The target is the flagellar biosynthesis regulator FlaF from Devosia.

Target sequence: MLLVKAAMGIQRVRDQWPVSFGELRVALTFNRKLWTVFMGSSVRDDNTLPAAVRQNVANLGIFILNETREILLEPTAPAKLDVLININRQLAAGLRGS

Starting antibody Fv, with heavy (HC) and light (LC) chains each numbered sequentially: VH: EVQLVESGGGLVQPGGSLRLSCAASEFTFSDYHMSWVRQAPGKGLEWVSVIGTSGKTYYADSVKGRFTISRDNSKNTLYLQMNSLRAEDTGVYYCARFDFYYLRYWGQGTLVTVSS VL: DIQMTQSPSSLSASVGDRVTITCQASQDIDTSLNWYQQKPGKAPKLLIFDASRLATGVPSRFSASGSGTDFTFTISSLQPEDIATYYCHQSHSRNITFGQGTRLEIK

This is the structural model for those sequences.
Amino acid sequence: MLLVKAAMGIQRVRDQWPVSFGELRVALTFNRKLWTVFMGSSVRDDNTLPAAVRQNVANLGIFILNETREILLEPTAPAKLDVLININRQLAAGLRGS
Amino acid sequence: EVQLVESGGGLVQPGGSLRLSCAASEFTFSDYHMSWVRQAPGKGLEWVSVIGTSGKTYYADSVKGRFTISRDNSKNTLYLQMNSLRAEDTGVYYCARFDFYYLRYWGQGTLVTVSS
Amino acid sequence: DIQMTQSPSSLSASVGDRVTITCQASQDIDTSLNWYQQKPGKAPKLLIFDASRLATGVPSRFSASGSGTDFTFTISSLQPEDIATYYCHQSHSRNITFGQGTRLEIK
């Protein structure tokens, strides 16, 4: 639910004209906060997932945080948002099937 | 380095038509919103139109219904079809790439003169 | 539409002077304002985005500030190569608009 909501917010900014820096920042910040929670929970007692999956979530989280920082420093292509959208949608789909 | 090269400008009579092209190179063209901006002789910059990565288009009120922006991502080319041209459409037409919301790269421009 | 009003429309200054150009929006545009330099016979070049952020490769003598409706662009020590017309540009609304330009000349 929240992963898909975050992806939809980023998709809207990806497709929108015009988009302000503020709108971009809000969409990316919502996703960044969500992933910060997921990364934190990978070391807590909500470990219903295998250790390898929890490590992959942590690694994806680092990638998302780094990519978000770089986009916000100097935005270039709307297409750079696609990897964030895809990661969220793929993880959401995987969690539903598991 | 990013290159944008406009062509297709020229002299045309009022009511006539012209098609501008912009050849793009040294970047992934399909990843960016693209725009036309014009400048009348001795005047300031005026936004004309934008086409998004999804193909959605937006126009300034002054050209809406007369101009059509399009892109061919397989040819890395941006187009502007200008119909029902008026004297006030005279100016240099720039092709420009949006990096999200600001115009990072501009071509050299092509001159359109609408005169009887 | 959002009207962008630049002041002054033209300006003469000496090398080394501090130059200030202002831009006023007819409504609140937060920080969705960008600054461009256009040298004679050339295409415009981006200097500043998001009201105050210096674009890559732009000299540090250029700076800008503001939010809402009032924006300021500054050259801290004018150089001969800064002869140009400067434009502000709002990207807040779908119908983006430019200021009318400020023509800068060296005395």

Every structure and binding outcome here is a computed prediction, not a measurement.

## Mutant 1

Once HC H33Y+T53D is made, the antibody is predicted to grip FlaF more tightly than the starting design, our first baseline. In CDR-H1, Tyr33 keeps histidine's contacts with target Trp17 and Pro78, using a larger ring. In CDR-H2, Asp53 turns a hydrogen bond to target Arg14 into a salt bridge. Either could help, and both enter the baseline.

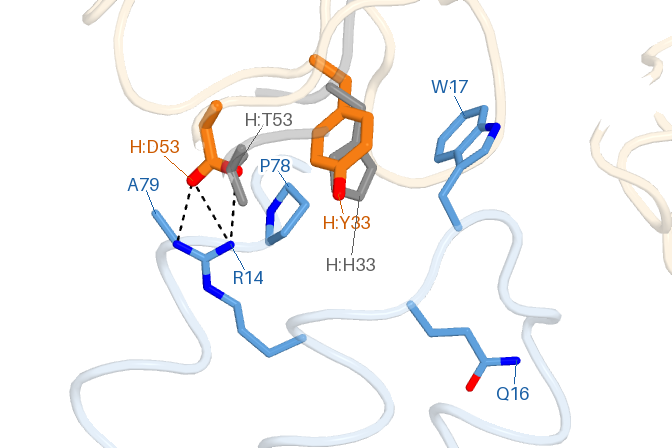
HC H33Y+T53D, with old side chains gray, new ones orange, and target residues, including Arg14, Trp17 and Pro78, blue. Here and below, any dashes link polar atoms that lie close in one sampled model; the text counts only contacts that most of the models share.

## Mutant 2

With HC Y33V introduced, predicted affinity falls sharply. Valine still touches target Trp17 but misses Pro78, while HC Tyr58 and LC Arg94 stop packing against that tryptophan. The tyrosine ring probably supports a whole cluster of contacts, and it stays.

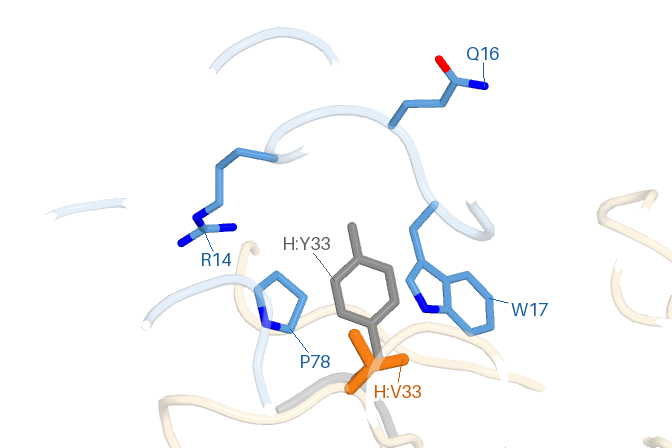
HC Y33V beside target Trp17 and Pro78.

## Mutant 3

For HC V50D + LC T56E, the modelled interface binds far worse. In CDR-H2, Val50 rests against target Trp17, whereas aspartate finds no lasting partner. In CDR-L2, Thr56 hydrogen-bonds to target Glu74, whereas glutamate brings two negative charges together. Lost hydrophobic packing and repulsion are both plausible costs, and the pair is dropped.

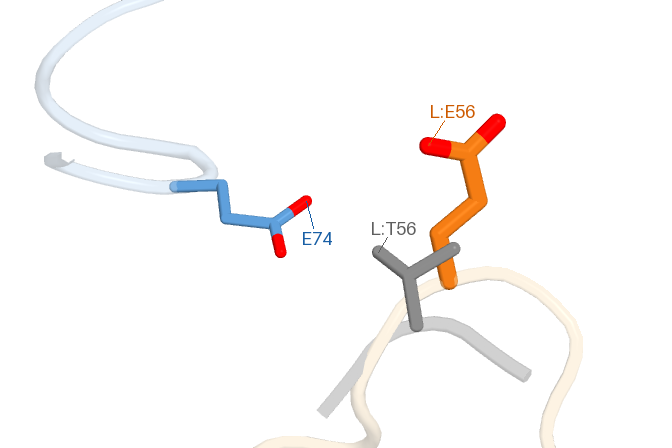
LC T56E beside target Glu74.

## Mutant 4

According to the prediction, HC R104N + LC R94F likely diminishes binding. Neutral asparagine removes the CDR-H3 salt bridge to target Glu74, which also loses contacts with LC Phe49 and Thr56. In CDR-L3, phenylalanine still meets target Pro18 but gives up arginine's packing against Trp17 and hydrogen bond to its backbone. Either loss could matter, and the baseline keeps both arginines.

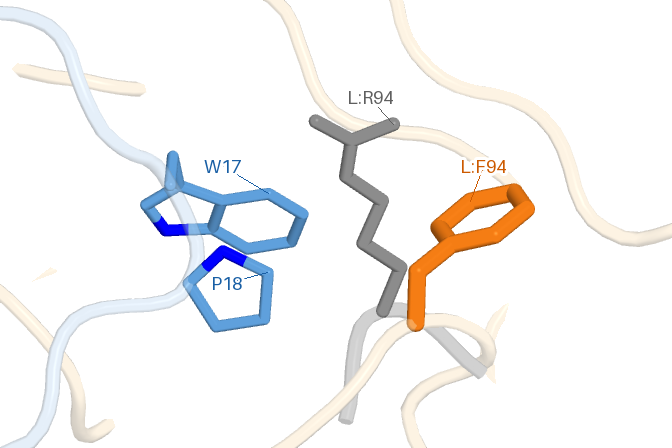
LC R94F with target Trp17 and Pro18.

## Mutant 5

As a variant of the baseline, HC Y101I is a stronger predicted binder. The CDR-H3 tyrosine lies against target Phe21 and Pro75, while isoleucine lies against Val19 and Phe21. A compact, branched side chain may suit this hydrophobic patch, even though LC Arg53 loses its hydrogen bonds to the backbone of target Leu72 and Leu73. HC Ile101 joins the baseline.

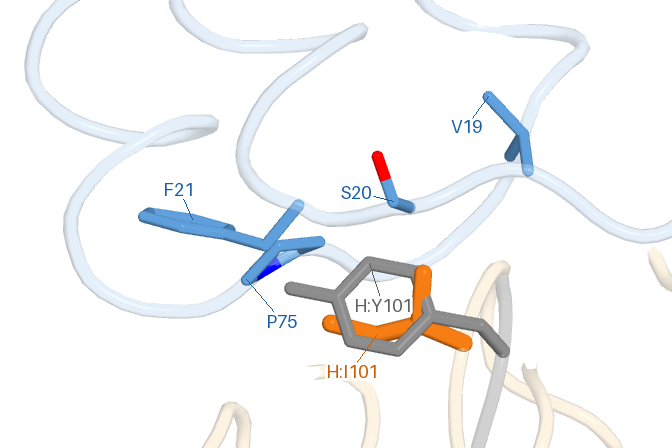
HC Y101I among target Val19, Phe21 and Pro75.

## Mutant 6

With HC Y32R+Y33S in place, FlaF is expected to be engaged far less well than by the baseline. In CDR-H1, Arg32 preserves packing against target Thr76 and Ala77 and adds a hydrogen bond to the Thr76 backbone. HC Ser33, however, lets go of target Trp17 and Pro78, and HC Asp31 and Tyr102 lose packing too. As with valine, removing the ring at HC 33 is a likely cost. Neither substitution is kept.

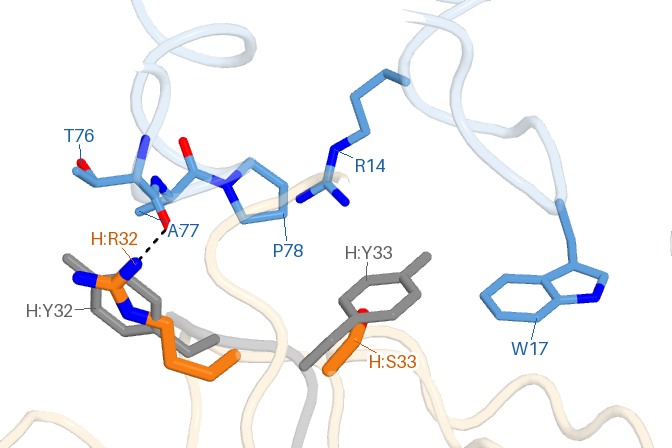
HC Y32R+Y33S near target Trp17, Thr76, Ala77 and Pro78.

## Mutant 7

Once HC Y102V+R104K is made, the computed grip is looser than the baseline's. In CDR-H3, Tyr102 leans on target Pro75 and hydrogen-bonds to its backbone, and valine does neither. HC Lys104 preserves the salt bridge to target Glu74, so the missing tyrosine is the more visible cause, though lysine may contribute. The baseline stands.

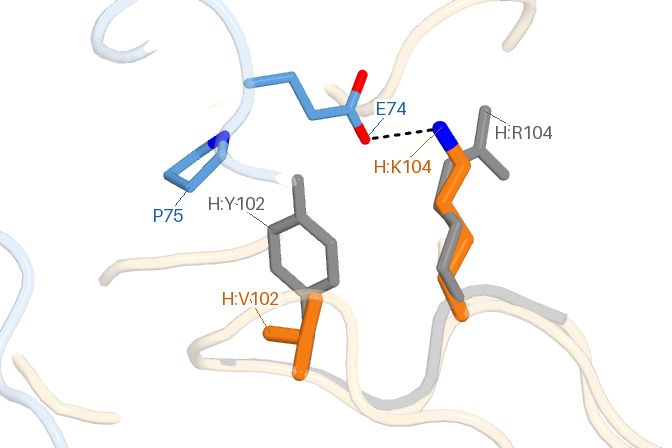
HC Y102V+R104K beside target Glu74 and Pro75.

## Mutant 8

With HC F98L+I101L introduced, modelled affinity falls. In CDR-H3, Leu98 still touches target Trp17, and Leu101 adds target Ser20 to Val19 and Phe21. LC Arg53 leaves target Phe21 and regains its hydrogen bonds to Leu72 and Leu73. These contacts do not explain the decline, although an aromatic ring may fit the tryptophan better. Both substitutions are discarded.

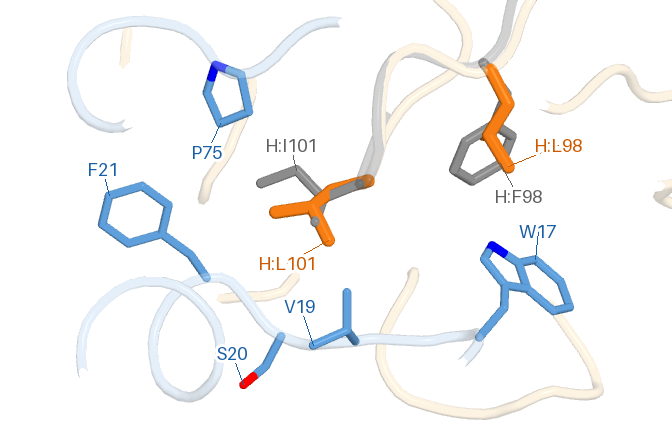
HC F98L+I101L with target Trp17, Val19, Ser20 and Phe21.

## Mutant 9

For HC D99Y + LC H92V, the interface is predicted to bind much worse. In CDR-H3, Asp99 touches only target Thr76, while tyrosine spreads from Pro75 to Pro78 and hydrogen-bonds to the Ala77 backbone. Meanwhile, HC Tyr32 loses target Thr76, and HC Phe100 loses target Pro75 and its backbone hydrogen bond with Thr76. The added bulk may displace useful neighbours. LC 92, in CDR-L3, only grazes target Pro18 either way. The baseline is unchanged.

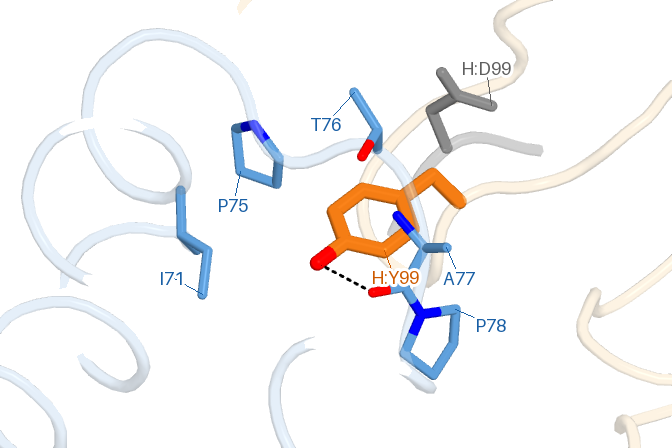
HC D99Y alongside target Pro75, Thr76, Ala77 and Pro78.

## Mutant 10

By the model's account, HC G52L + LC H92K likely enhances binding. In CDR-H2, Gly52 has no stable contact, whereas leucine reaches target Trp17, plausibly filling space beside the ring. LC 92 remains at the fringe of target Pro18. HC Ile101 gains target Ser20, while HC Phe100 loses target Val13, Leu24 and the Thr76 backbone bond, so that bond appears dispensable. Both substitutions are carried forward.

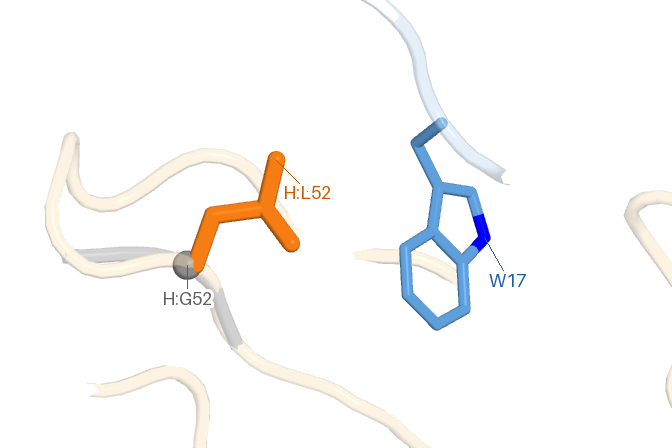
HC G52L beside target Trp17.

## Mutant 11

Relative to the new baseline, HC Y32L+R104K is a weaker predicted binder. HC Tyr32 covers target Thr76 and Ala77, but leucine merely brushes Ala77. HC Asp53 also ends up near the like-charged target Asp82. Lysine again keeps the bridge to target Glu74, which points toward lost CDR-H1 packing, but HC R104K is never tested alone. Neither is adopted.

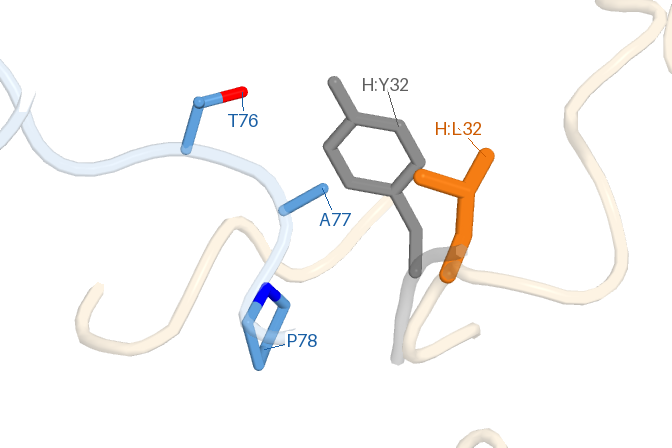
HC Y32L near target Thr76, Ala77 and Pro78.

## Mutant 12

With HC Y33S+F98Q in place, modelled engagement of FlaF is worse than the baseline's. Serine loses target Trp17 and scarcely reaches Pro78, which HC Asp53 now contacts. Glutamine still meets target Trp17, but with a polar amide replacing a ring. Both changes plausibly thin the tryptophan's hydrophobic surroundings, and the baseline retains its aromatics.

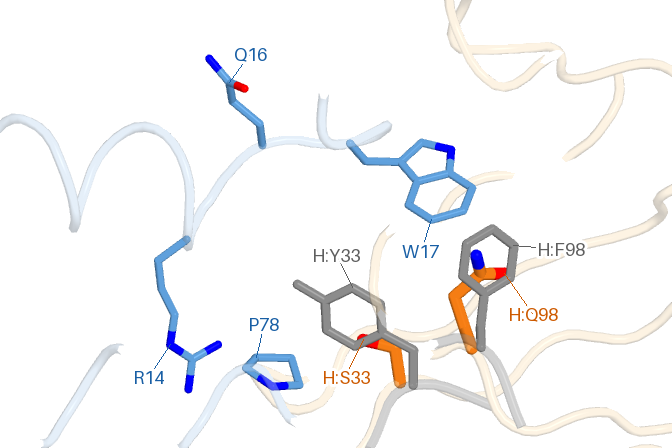
HC Y33S+F98Q with target Trp17 and Pro78.

## Mutant 13

Once HC F100Y + LC S91Y is made, the antibody is expected to hold FlaF about as tightly as the baseline does. In CDR-H3, Tyr100 keeps target Val19, Pro78 and Leu81, trading Pro75 and Ala77 for Leu24 and a hydrogen bond to the Val13 backbone. In CDR-L3, Ser91 skims target Pro18, while tyrosine reaches Ser20. HC Ile101 loses that serine, and LC Phe49 loses target Phe21. Gains and losses may cancel, and the baseline stays.

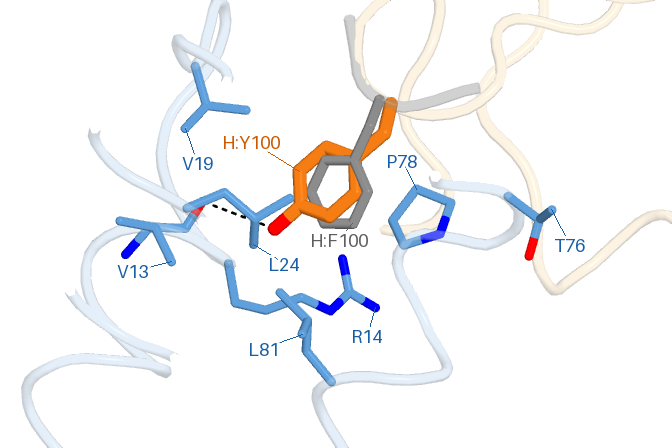
HC F100Y among target Val13, Val19, Leu24, Pro78 and Leu81.

## Mutant 14

With HC D53T + LC K92H introduced, predicted affinity holds roughly steady. Both restore starting residues. The salt bridge to target Arg14 becomes a hydrogen bond, and HC Tyr33 adds its own hydrogen bonds to that arginine, perhaps compensating. LC 92 still hardly meets target Pro18. This suggests, without proving, that HC H33Y and G52L matter more than their partners in mutants 1 and 10. The baseline is retained.

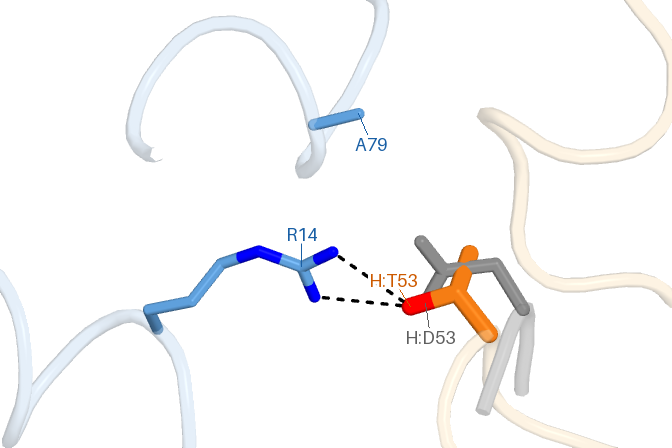
HC D53T beside target Arg14 and Ala79.

## Mutant 15

For HC Y33H+F100R, computed binding is far worse. Histidine keeps target Pro78 but loses Trp17. Arginine gives up target Pro75 and Ala77 and lies among Val19, Leu24, Pro78 and Leu81, where burying a charge is probably costly. HC Tyr32 also loses target Thr76. The two substitutions' effects cannot be separated, and neither is kept.

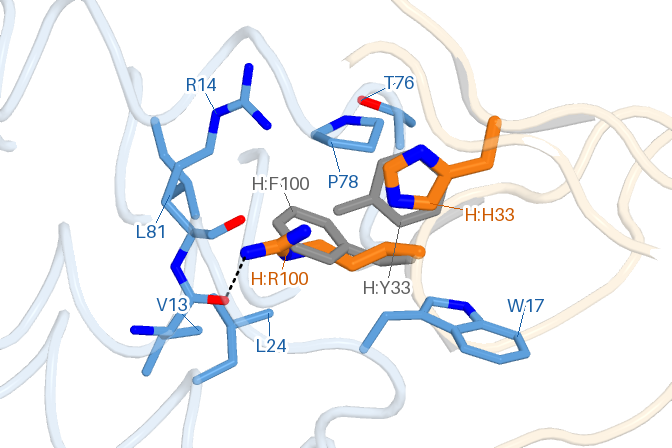
HC Y33H+F100R with target Trp17, Leu24, Pro78 and Leu81.

## What the predictions favor

The best design is mutant 10, which carries HC H33Y+G52L+T53D+Y101I and LC H92K. It is predicted to bind far better than the start, with a confidently modelled interface.

Final sequences: VH: EVQLVESGGGLVQPGGSLRLSCAASEFTFSDYYMSWVRQAPGKGLEWVSVILDSGKTYYADSVKGRFTISRDNSKNTLYLQMNSLRAEDTGVYYCARFDFIYLRYWGQGTLVTVSS VL: DIQMTQSPSSLSASVGDRVTITCQASQDIDTSLNWYQQKPGKAPKLLIFDASRLATGVPSRFSASGSGTDFTFTISSLQPEDIATYYCHQSKSRNITFGQGTRLEIK

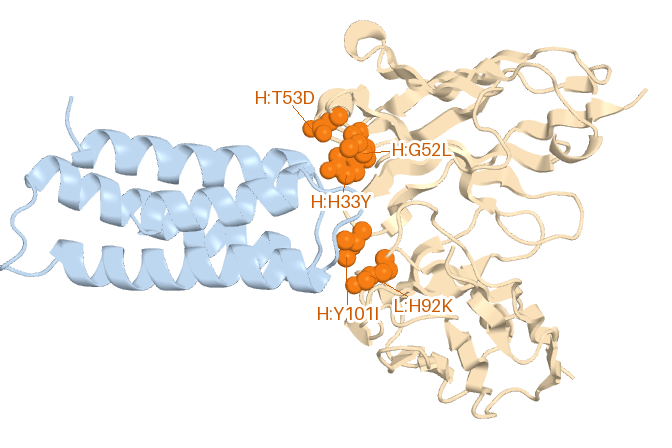
The final complex, with FlaF pale blue, the antibody pale orange, and side chains that differ from the start as orange spheres.

The predictions favor enclosing target Trp17 in hydrophobic side chains: tyrosine at HC 33, valine at 50, leucine at 52 and phenylalanine at 98. Support is clearest for HC Tyr33, which also reaches target Pro78, since every mutant that replaces it fares worse. The patch around target Val19, Pro78 and Leu81 appears to suit phenylalanine or tyrosine at HC 100, while isoleucine outperforms tyrosine at HC 101, beside target Phe21.

Along the target's Glu74 to Ala77 loop, the favored design keeps tyrosines at HC 32 and 102, arginine at HC 104 and a neutral hydrogen-bonding residue at LC 56, though this evidence comes from paired substitutions. HC 53 seems to accept aspartate or threonine, and LC 92 lysine or histidine.

The predictions argue against small residues at HC 33 and, less directly, against polar residues at HC 50 or 98, a charge at HC 100, and an acid facing target Glu74. A bulky ring at HC 99 also looks unfavorable, because its new contacts appear to come at its neighbours' expense.